Edits to a minibinder against a bacterial Phasin domain-containing protein, one design at a time

The target is a Phasin domain-containing protein from Bacteria.

Target sequence: MNQQFRMVKQMIDMQRASSDGMINSMIMMWDQTGSFLEGAAWLPEEGRKALKQWIDMNKKACENLKNAIDSGYSSMEGFCGATAQKEERHAA

Starting minibinder sequence: PSPFFYADQETMNFPLDVVRDAIKKRKAAAADGDIDDDEDQQRKSFLAMILIKLLMAADNDDDEERAMSLLREVLA

The predicted pose of the binder on its target:
């Protein structure tokens, strides 16, 4: 019984690490895109500003998504931790 | 909720219009001989990178098709 719960928690931890890694990579990708845009001197300034605004919007959305996912995983881990502690007490 | 993943058609059309105009500017510069092959490839690579990101952000078939069409034009 505790072995199954430990395996479920391990799976949750692995999925959280994968999700965090993916979202952080997306944020870095948008930062890098912005850096390339700053070096695109051949683009008119109006076009660069428009693309920058679009890039910033996407980066902000990724940050908001990361915060929401992190909050969800923190809730799951807290619930799983509380459940495991209850079972150990009952086994006594 | 409507974060950037749920941007409306007008929001996507503006970046696509900017990229379309940039493709025309690149073609004109190449045709006039104003840029060399290395610089033309750098502009193509930048435009392709932006178009791939616009394709990933597309939330309807029209935006997907438009982004794909522009990407094929850049790579041609």
């Amino acid at each position: 019984m505790n072995q199954q719960f430990r395996m479920v928690k391990q799976m949750i931890d692995m999925q959280r690490a994968s999700s965090d890694g993916m979202i952080n990579s997306m944020i870095m990708m948008w930062d890098q895109t912005g850096s390339f845009l700053e070096g695109a001197a051949w683009l008119p300034e109006e076009g660069r500003k428009a693309l920058k605004q679009w890039i910033d919007m996407n980066k902000k959305a990724c940050e908001n998504l990361k915060n929401a996912i992190d909050s969800g995983y923190s809730s799951m881990e807290g619930f799983c931790g509380a459940t495991a502690q209850k079972e150990e007490r009952h086994a006594a | 909720p409507s974060p950037f993943f749920y941007a409306d058609q007008e929001t996507m059309n503006f970046p696509l219009d900017v990229v379309r105009d940039a493709i025309k500017k690149r073609k004109a510069a190449a045709a006039d001989g104003d840029i060399d092959d290395d610089e033309d490839q750098q502009r193509k690579s930048f435009l392709a990178m932006i178009l791939i990101k616009l394709l990933m952000a597309a939330d309807n078939d029209d935006d997907e098709e438009r982004a794909m069409s522009l990407l094929r034009e850049v790579l041609a």

Everything below, structures and outcomes alike, is computed by a structure prediction model, and none of it has been tested in the lab.

1. The first design makes one edit to the starting binder, Arg43Met. Arg43 sits on the binder's helix 2, where its side chain lies against the target's Trp42. The edit is predicted to destabilize the complex, so the starting binder remains the running best. The model gives no reliable placement for Met43, so its contacts can't be read. Methionine is long and flexible like arginine but has no charge, and a positive charge beside an electron-rich tryptophan ring is a likely part of what is lost.

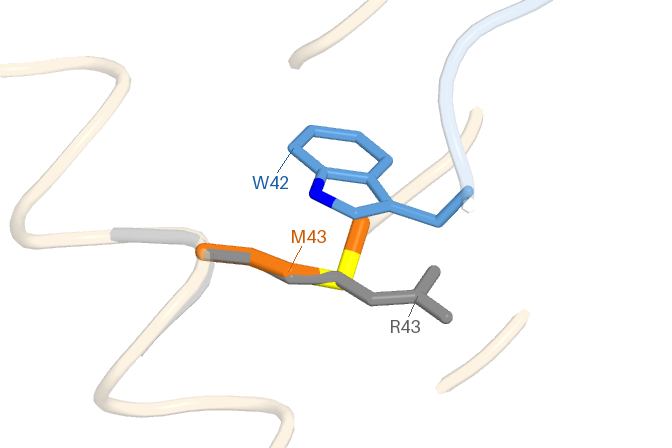
Arg43Met laid onto the earlier design's pose, with the old side chain in gray, the new one in orange and the target's Trp42 in blue. These views use one predicted model apiece and draw its polar contacts as dashes; a bond that most other predictions lack is treated as absent in the text.

2. This design combines Phe4Leu and Ala22Leu. Phe4, in the binder's N-terminal loop, only grazes the target's Cys62, while Ala22, on helix 1, rests against the target's Trp42. The pair comes out behind the running best in the prediction and is dropped. Neither new leucine has a dependable modelled position. One edit trims an aromatic ring and the other adds bulk next to a tryptophan; either could hurt, and this design can't say which does.

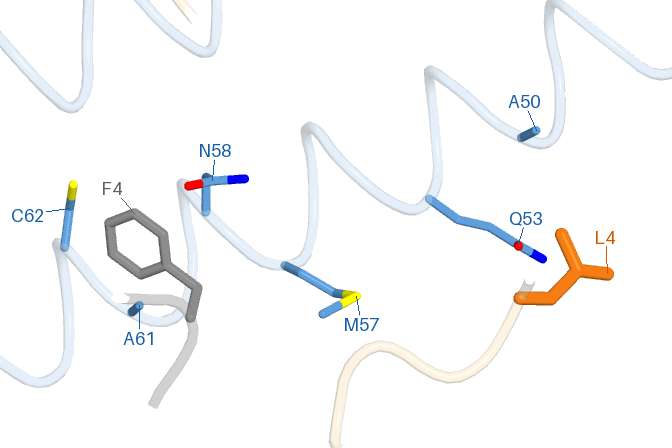
Phe4Leu laid onto the earlier design's pose, near the target's Met57, Ala61 and Cys62.

3. Here the two neighbouring loop residues change together, Phe4Trp and Phe5Glu. Phe4 has its slight contact with the target's Cys62, and Phe5 lies on the target's Met26. The double edit is predicted to bind more weakly than the running best, which stays as it is. The interface is too uncertain to list new contacts. Putting a negative charge where a greasy ring met methionine is a plausible cost, but the larger ring at position 4 may contribute too.

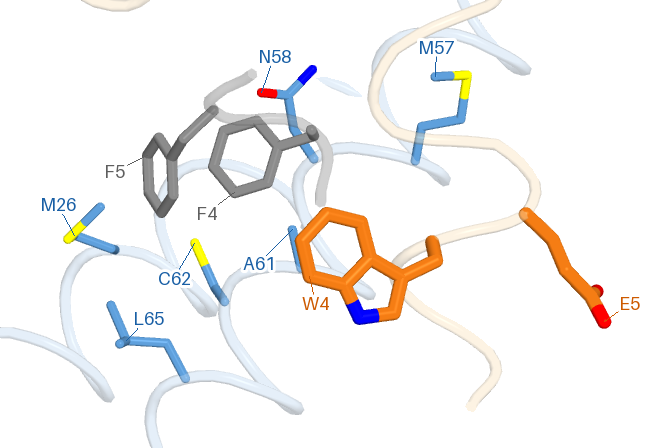
Phe4Trp and Phe5Glu laid onto the earlier design's pose, near the target's Met26, Cys62 and Leu65.

4. The next design carries Ala29Glu, late in helix 1, at a position with no steady contact to the target. It comes out ahead in the prediction, and Glu29 is carried forward in the new running best. Glu29 doesn't touch the target either. Elsewhere, the binder's Phe46 gains a contact with the target's Trp42, while the binder's Ala22 and Lys25 lose their steady contacts with Trp42 and Pro44. These shifts don't clearly explain the gain. One possibility is that the acid balances the many positive charges nearby on the binder's own helix 1.

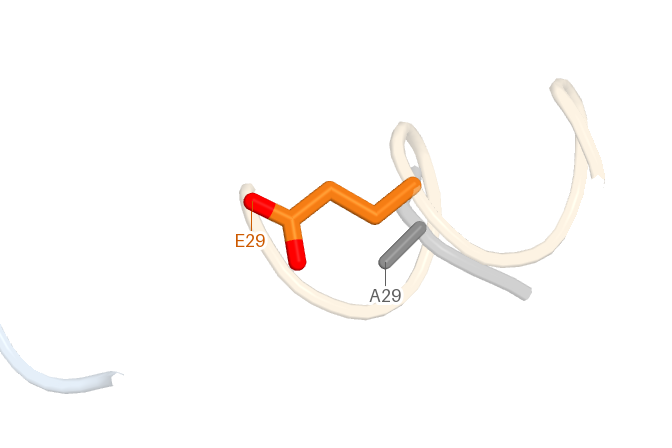
Ala29Glu on the binder, with no target residue close enough to be drawn.

5. On top of Glu29, this design adds Pro3Lys and Phe46Ile. Pro3, in the loop, barely meets the target's Leu65. Phe46, on helix 2, is far more involved, covering the target's Phe36, Leu37, Trp42 and Leu43. The pair is predicted to destabilize the complex strongly, and the running best is kept. No trustworthy pose shows where the new side chains go. Isoleucine is greasy but smaller than phenylalanine and has no ring, so it probably fills that pocket less well, though Pro3Lys can't be cleared of blame.

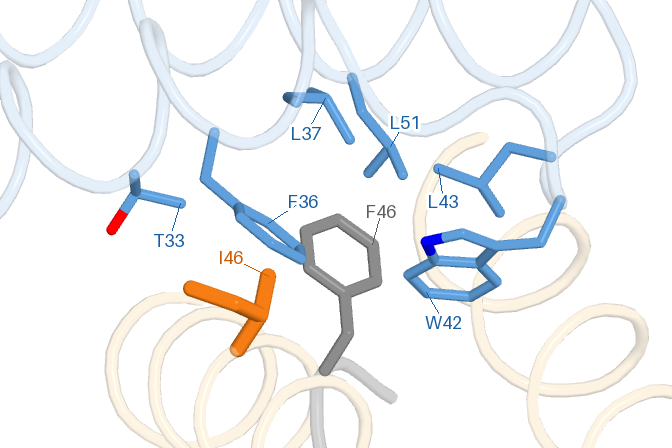
Phe46Ile beside the target's Phe36, Leu37, Trp42 and Leu43.

6. Val18Thr and Phe46Leu come together in this design. Val18, on helix 1, sits on the target's Gly47 and Leu51, and Phe46 has the same four partners as before. Predicted binding is much weaker, so neither edit is retained. The model isn't sure enough of the complex to give contacts. Threonine is about valine's size but more polar, and leucine again lacks the ring. Both changes take something from a greasy surface, and their shares can't be separated.

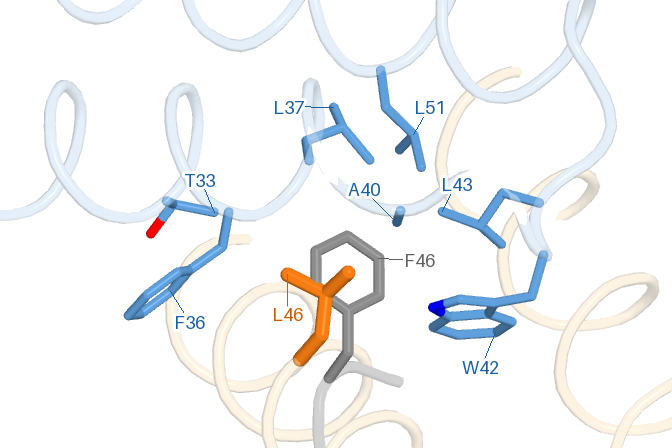
Phe46Leu beside the target's Phe36, Leu37, Trp42 and Leu43.

7. This design has a single edit, Ala22Gln. In the running best, Ala22 on helix 1 makes only light contact with the target's Trp42 and Leu43. By the model, the new version is far less likely to bind, and alanine stays. Gln22 has no settled position at the interface. Glutamine is both larger and more polar than alanine, so crowding, or a polar group held against greasy neighbours, is the likely problem.

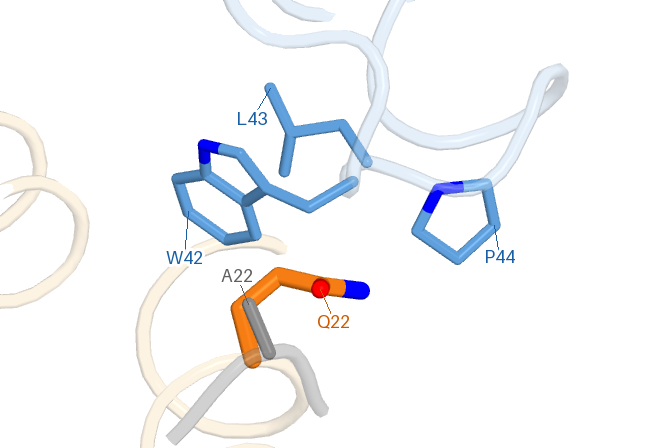
Ala22Gln near the target's Trp42, Leu43 and Pro44.

8. Position 43 of the binder comes up again, now as Arg43Ile. The arginine still lies against the target's Trp42. The edit falls far behind the running best in the prediction and goes no further. The modelled interface is again too unsure to show what Ile43 touches. Isoleucine has neither arginine's charge nor its reach, which fits the idea that Trp42 prefers a long, positively charged partner here.

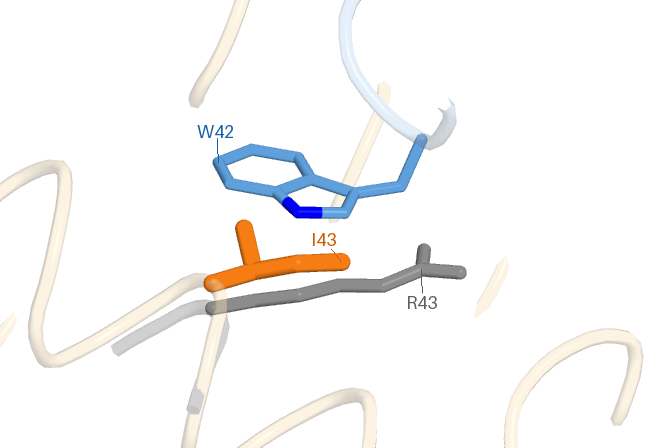
Arg43Ile beside the target's Trp42.

9. Leu47Ile is the only edit in this design. Leu47, on helix 2, packs against the target's Trp42 from the same helix as Arg43. The complex is predicted to be strongly destabilized, and leucine is kept. No firm contacts are available for Ile47. The two side chains have the same atoms and are equally greasy, so the difference must lie in shape: isoleucine branches closer to the backbone, and that probably suits this spot poorly.

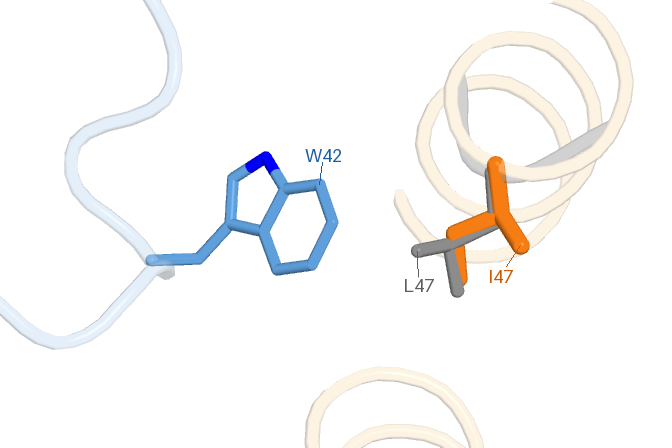
Leu47Ile beside the target's Trp42.

10. Two helix 2 positions change here, Arg43His and Leu54Glu. Arg43 lies on the target's Trp42, and Leu54 lies on another tryptophan of the target, Trp54. The double edit is predicted to bind much more weakly, leaving the running best unchanged. The new residues can't be placed with confidence. Histidine is shorter than arginine and often uncharged, and glutamate brings a negative charge to a greasy contact. Both are reasonable suspects, and nothing here separates them.

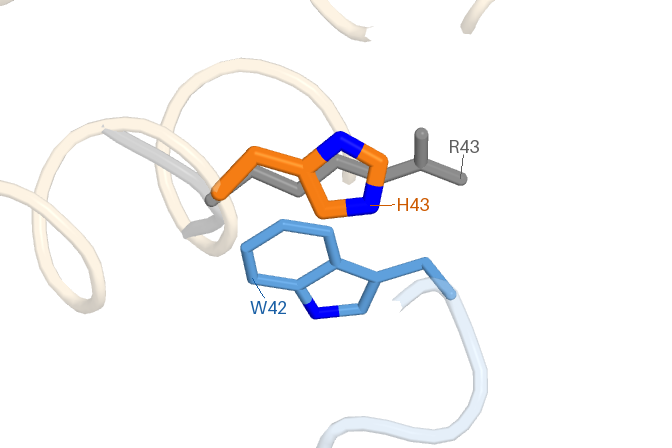
Arg43His laid onto the earlier design's pose, beside the target's Trp42.

11. With Arg43Glu, the residue facing the target's Trp42 goes from positive to negative. By the model this design is much less likely to bind, and arginine holds its place. There is no dependable pose for Glu43. The reversed charge is the obvious candidate, since an electron-rich tryptophan ring gives a negative group little to attract it.

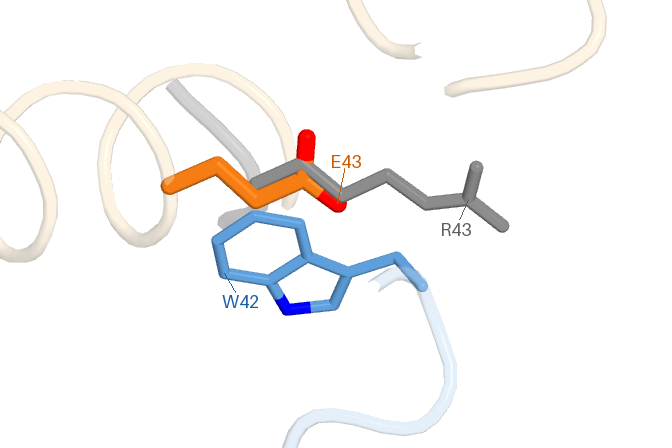
Arg43Glu beside the target's Trp42.

12. Next is Lys53Phe, on helix 2. Lys53 has one of the broader sets of contacts in the binder, touching the target's Met29, Trp30, Thr33 and Trp54. Predicted binding drops a long way, so lysine remains in the running best. Where Phe53 would sit is unclear in the model. An aromatic ring might seem natural among tryptophans, but it is stiffer than lysine and uncharged, and those are the likely losses.

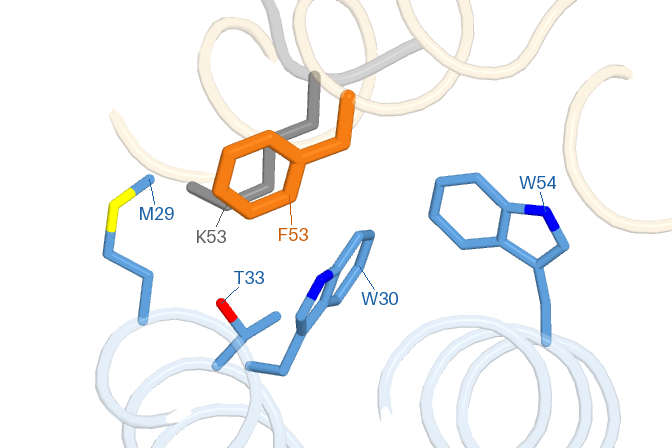
Lys53Phe among the target's Met29, Trp30, Thr33 and Trp54.

13. This design edits the start of helix 1 with Phe14Lys. Phe14 rests on the target's Ala50. The edit is predicted to stabilize the complex, and Lys14 joins Glu29 in the new running best. Lys14 still lies on Ala50, so the listed contact doesn't account for the improvement. A tentative reason is that lysine's long chain can cover a small alanine while its charged end reaches polar surroundings, which a phenylalanine ring cannot do.

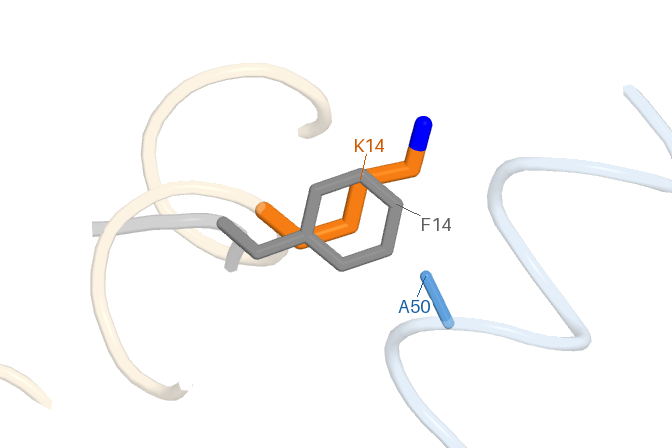
Phe14Lys beside the target's Ala50.

14. Val18Ile changes one residue on helix 1, the valine that packs against the target's Gly47 and Leu51. The design comes out behind in the prediction, and valine is retained. This time the pose is clear: Ile18 keeps both partners and also touches the target's Ala50. More contact without a better result suggests that the larger side chain fits tightly here, although the contacts alone don't prove it.

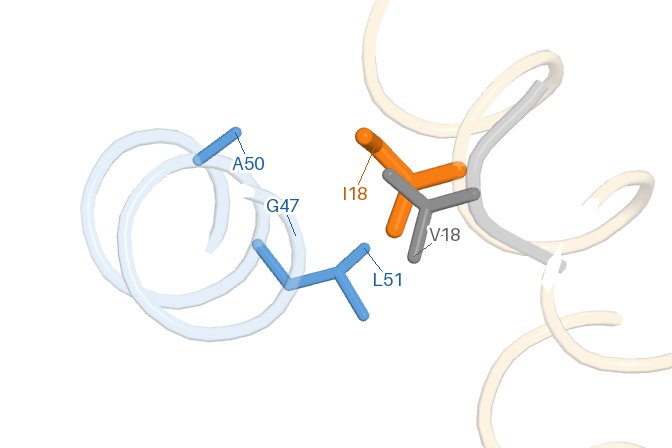
Val18Ile beside the target's Gly47, Ala50 and Leu51.

15. Val18Glu and Phe46His are made together. Val18 has its contacts with the target's Gly47 and Leu51, and Phe46 covers the target's Phe36, Leu37, Trp42 and Leu43. The pair is predicted to be far worse for binding, and both edits are discarded. The binder takes up a different pose, in which neither Glu18 nor His46 has a steady contact with the target. Swapping two greasy anchors for more polar residues probably removes the reason to dock the original way, but the two can't be judged separately.

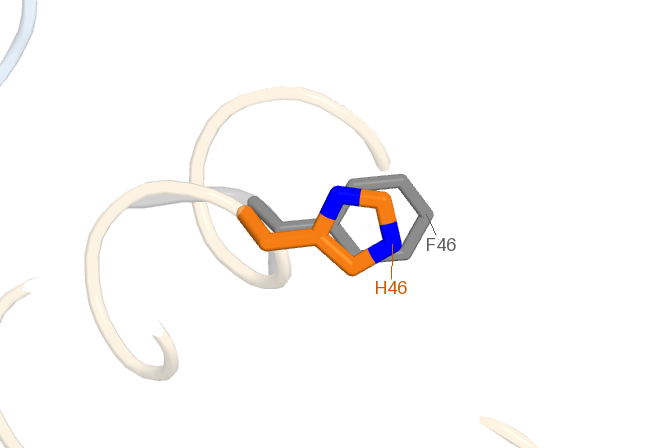
Phe46His, with the old binder laid onto the new pose and no target residue close enough to be drawn.

16. Lys53 is edited again, this time as Lys53Trp. The lysine touches the target's Met29, Trp30, Thr33 and Trp54. The new design is predicted to bind much more weakly than the running best, which doesn't change. Trp53 keeps Met29, Trp30 and Trp54, adds Met26 and loses Thr33, while the binder's Phe46 lets go of the target's Leu43. So the ring finds plenty to touch, and its bulk may be disturbing the packing nearby.

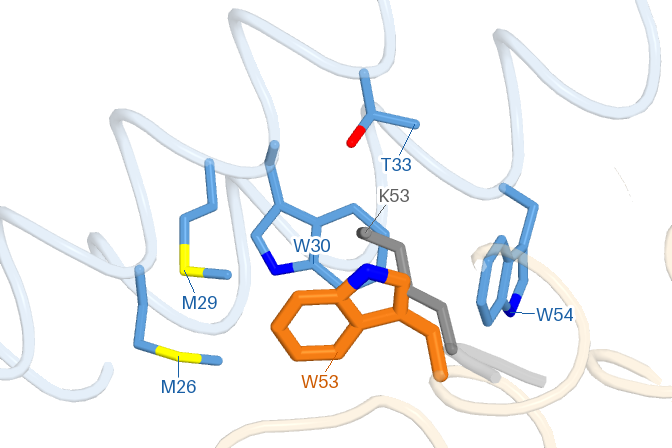
Lys53Trp among the target's Met26, Met29, Trp30, Thr33 and Trp54.

17. This design pairs Val18Leu on helix 1 with Leu54Val on helix 2. Val18 packs on the target's Gly47 and Leu51, Leu54 on the target's Trp54. The combination lands far behind in the prediction, so both original residues stay. The model offers no clear view of the new contacts. All four side chains are greasy, so size is the likelier issue: one position gets more bulk and the other less, with no way to tell which matters more.

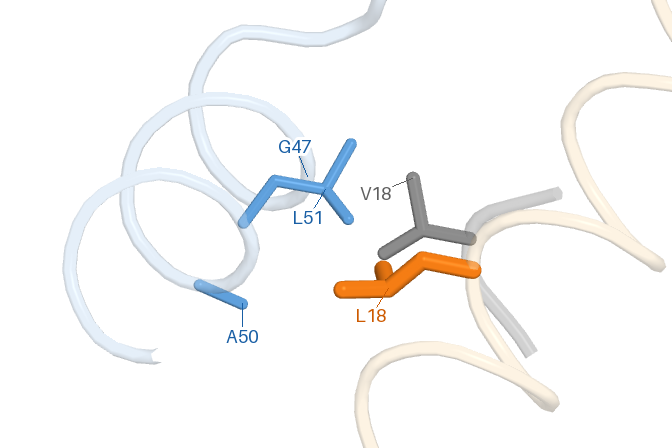
Val18Leu near the target's Gly47, Ala50 and Leu51.

18. Pro15Leu and Asp32Asn, both on helix 1, go into this design. Pro15 packs on the target's Trp54, while Asp32 has no steady contact with the target. The pair is predicted to bind more tightly, and both edits are carried forward. Leu15 keeps Trp54 and adds the target's Ala50 and Leu51; Asn32 still touches nothing there. Elsewhere, the binder's Phe5 gains Met29, Thr11 gains Trp54, and Tyr6 makes a backbone hydrogen bond to Trp54, while Val18 loses Leu51. Leucine's larger greasy side chain is the natural explanation, but Asp32Asn hasn't been tested alone.

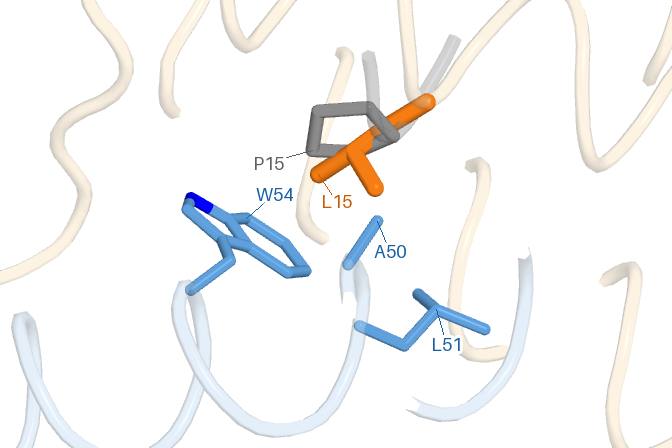
Pro15Leu beside the target's Ala50, Leu51 and Trp54.

That last design is the overall best. It differs from the starting binder by Phe14Lys, Pro15Leu, Ala29Glu and Asp32Asn, and is predicted to bind far more tightly than the start. In its confidently modelled interface, Lys14 also forms a salt bridge with the target's Glu46, and Phe4 now packs on the target's Met22, Ile23, Met26 and Cys62.

Final binder sequence: PSPFFYADQETMNKLLDVVRDAIKKRKAEAANGDIDDDEDQQRKSFLAMILIKLLMAADNDDDEERAMSLLREVLA

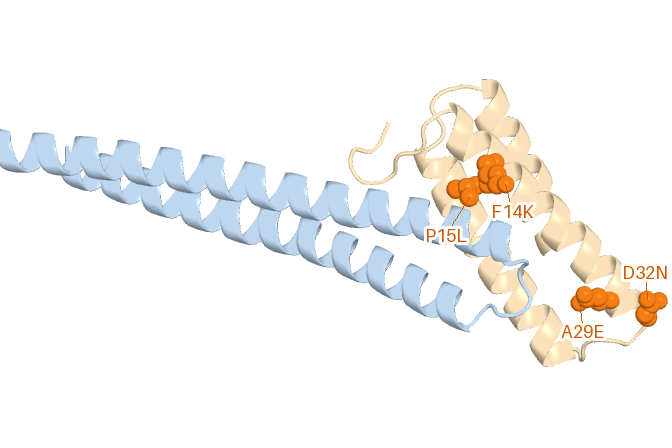
The whole final complex, with the target in pale blue, the binder in pale orange and the side chains that differ from the start as orange spheres.

What this target wants from a binder, as far as the predictions go, is a mostly greasy surface with a few well-placed positive charges. On helix 2, the predictions favor arginine at position 43 against the target's Trp42: methionine, isoleucine and glutamate each do worse alone, and histidine does worse alongside a second edit. Leucine at 47 is favored over isoleucine on the same tryptophan, so shape matters as well as greasiness. Lysine at 53 is favored over phenylalanine and tryptophan, a warning against filling every aromatic patch with another ring.

Phenylalanine at 46 covers the target's Phe36, Leu37, Trp42 and Leu43, and every design that replaces it falls far behind. Each of those designs carries a second edit, so the case for a large aromatic there is strong but not isolated. The same doubt applies to leucine at 54 and to the loop phenylalanines at 4 and 5.

On helix 1, the predictions favor small residues facing the target's Gly47 and Trp42: valine at 18, where isoleucine alone is worse, and alanine at 22, where glutamine alone is much worse. Near the target's Ala50 and Glu46, lysine at 14 is favored over phenylalanine. Leucine at 15 looks like a good match for Ala50, Leu51 and Trp54, though its benefit was seen only together with Asp32Asn. Glutamate at 29 helps without touching the target, so residues away from the interface deserve attention too.

The things to avoid, by these predictions, are a negative charge facing Trp42, extra bulk at 18 or 22, and the assumption that more contacts mean tighter binding.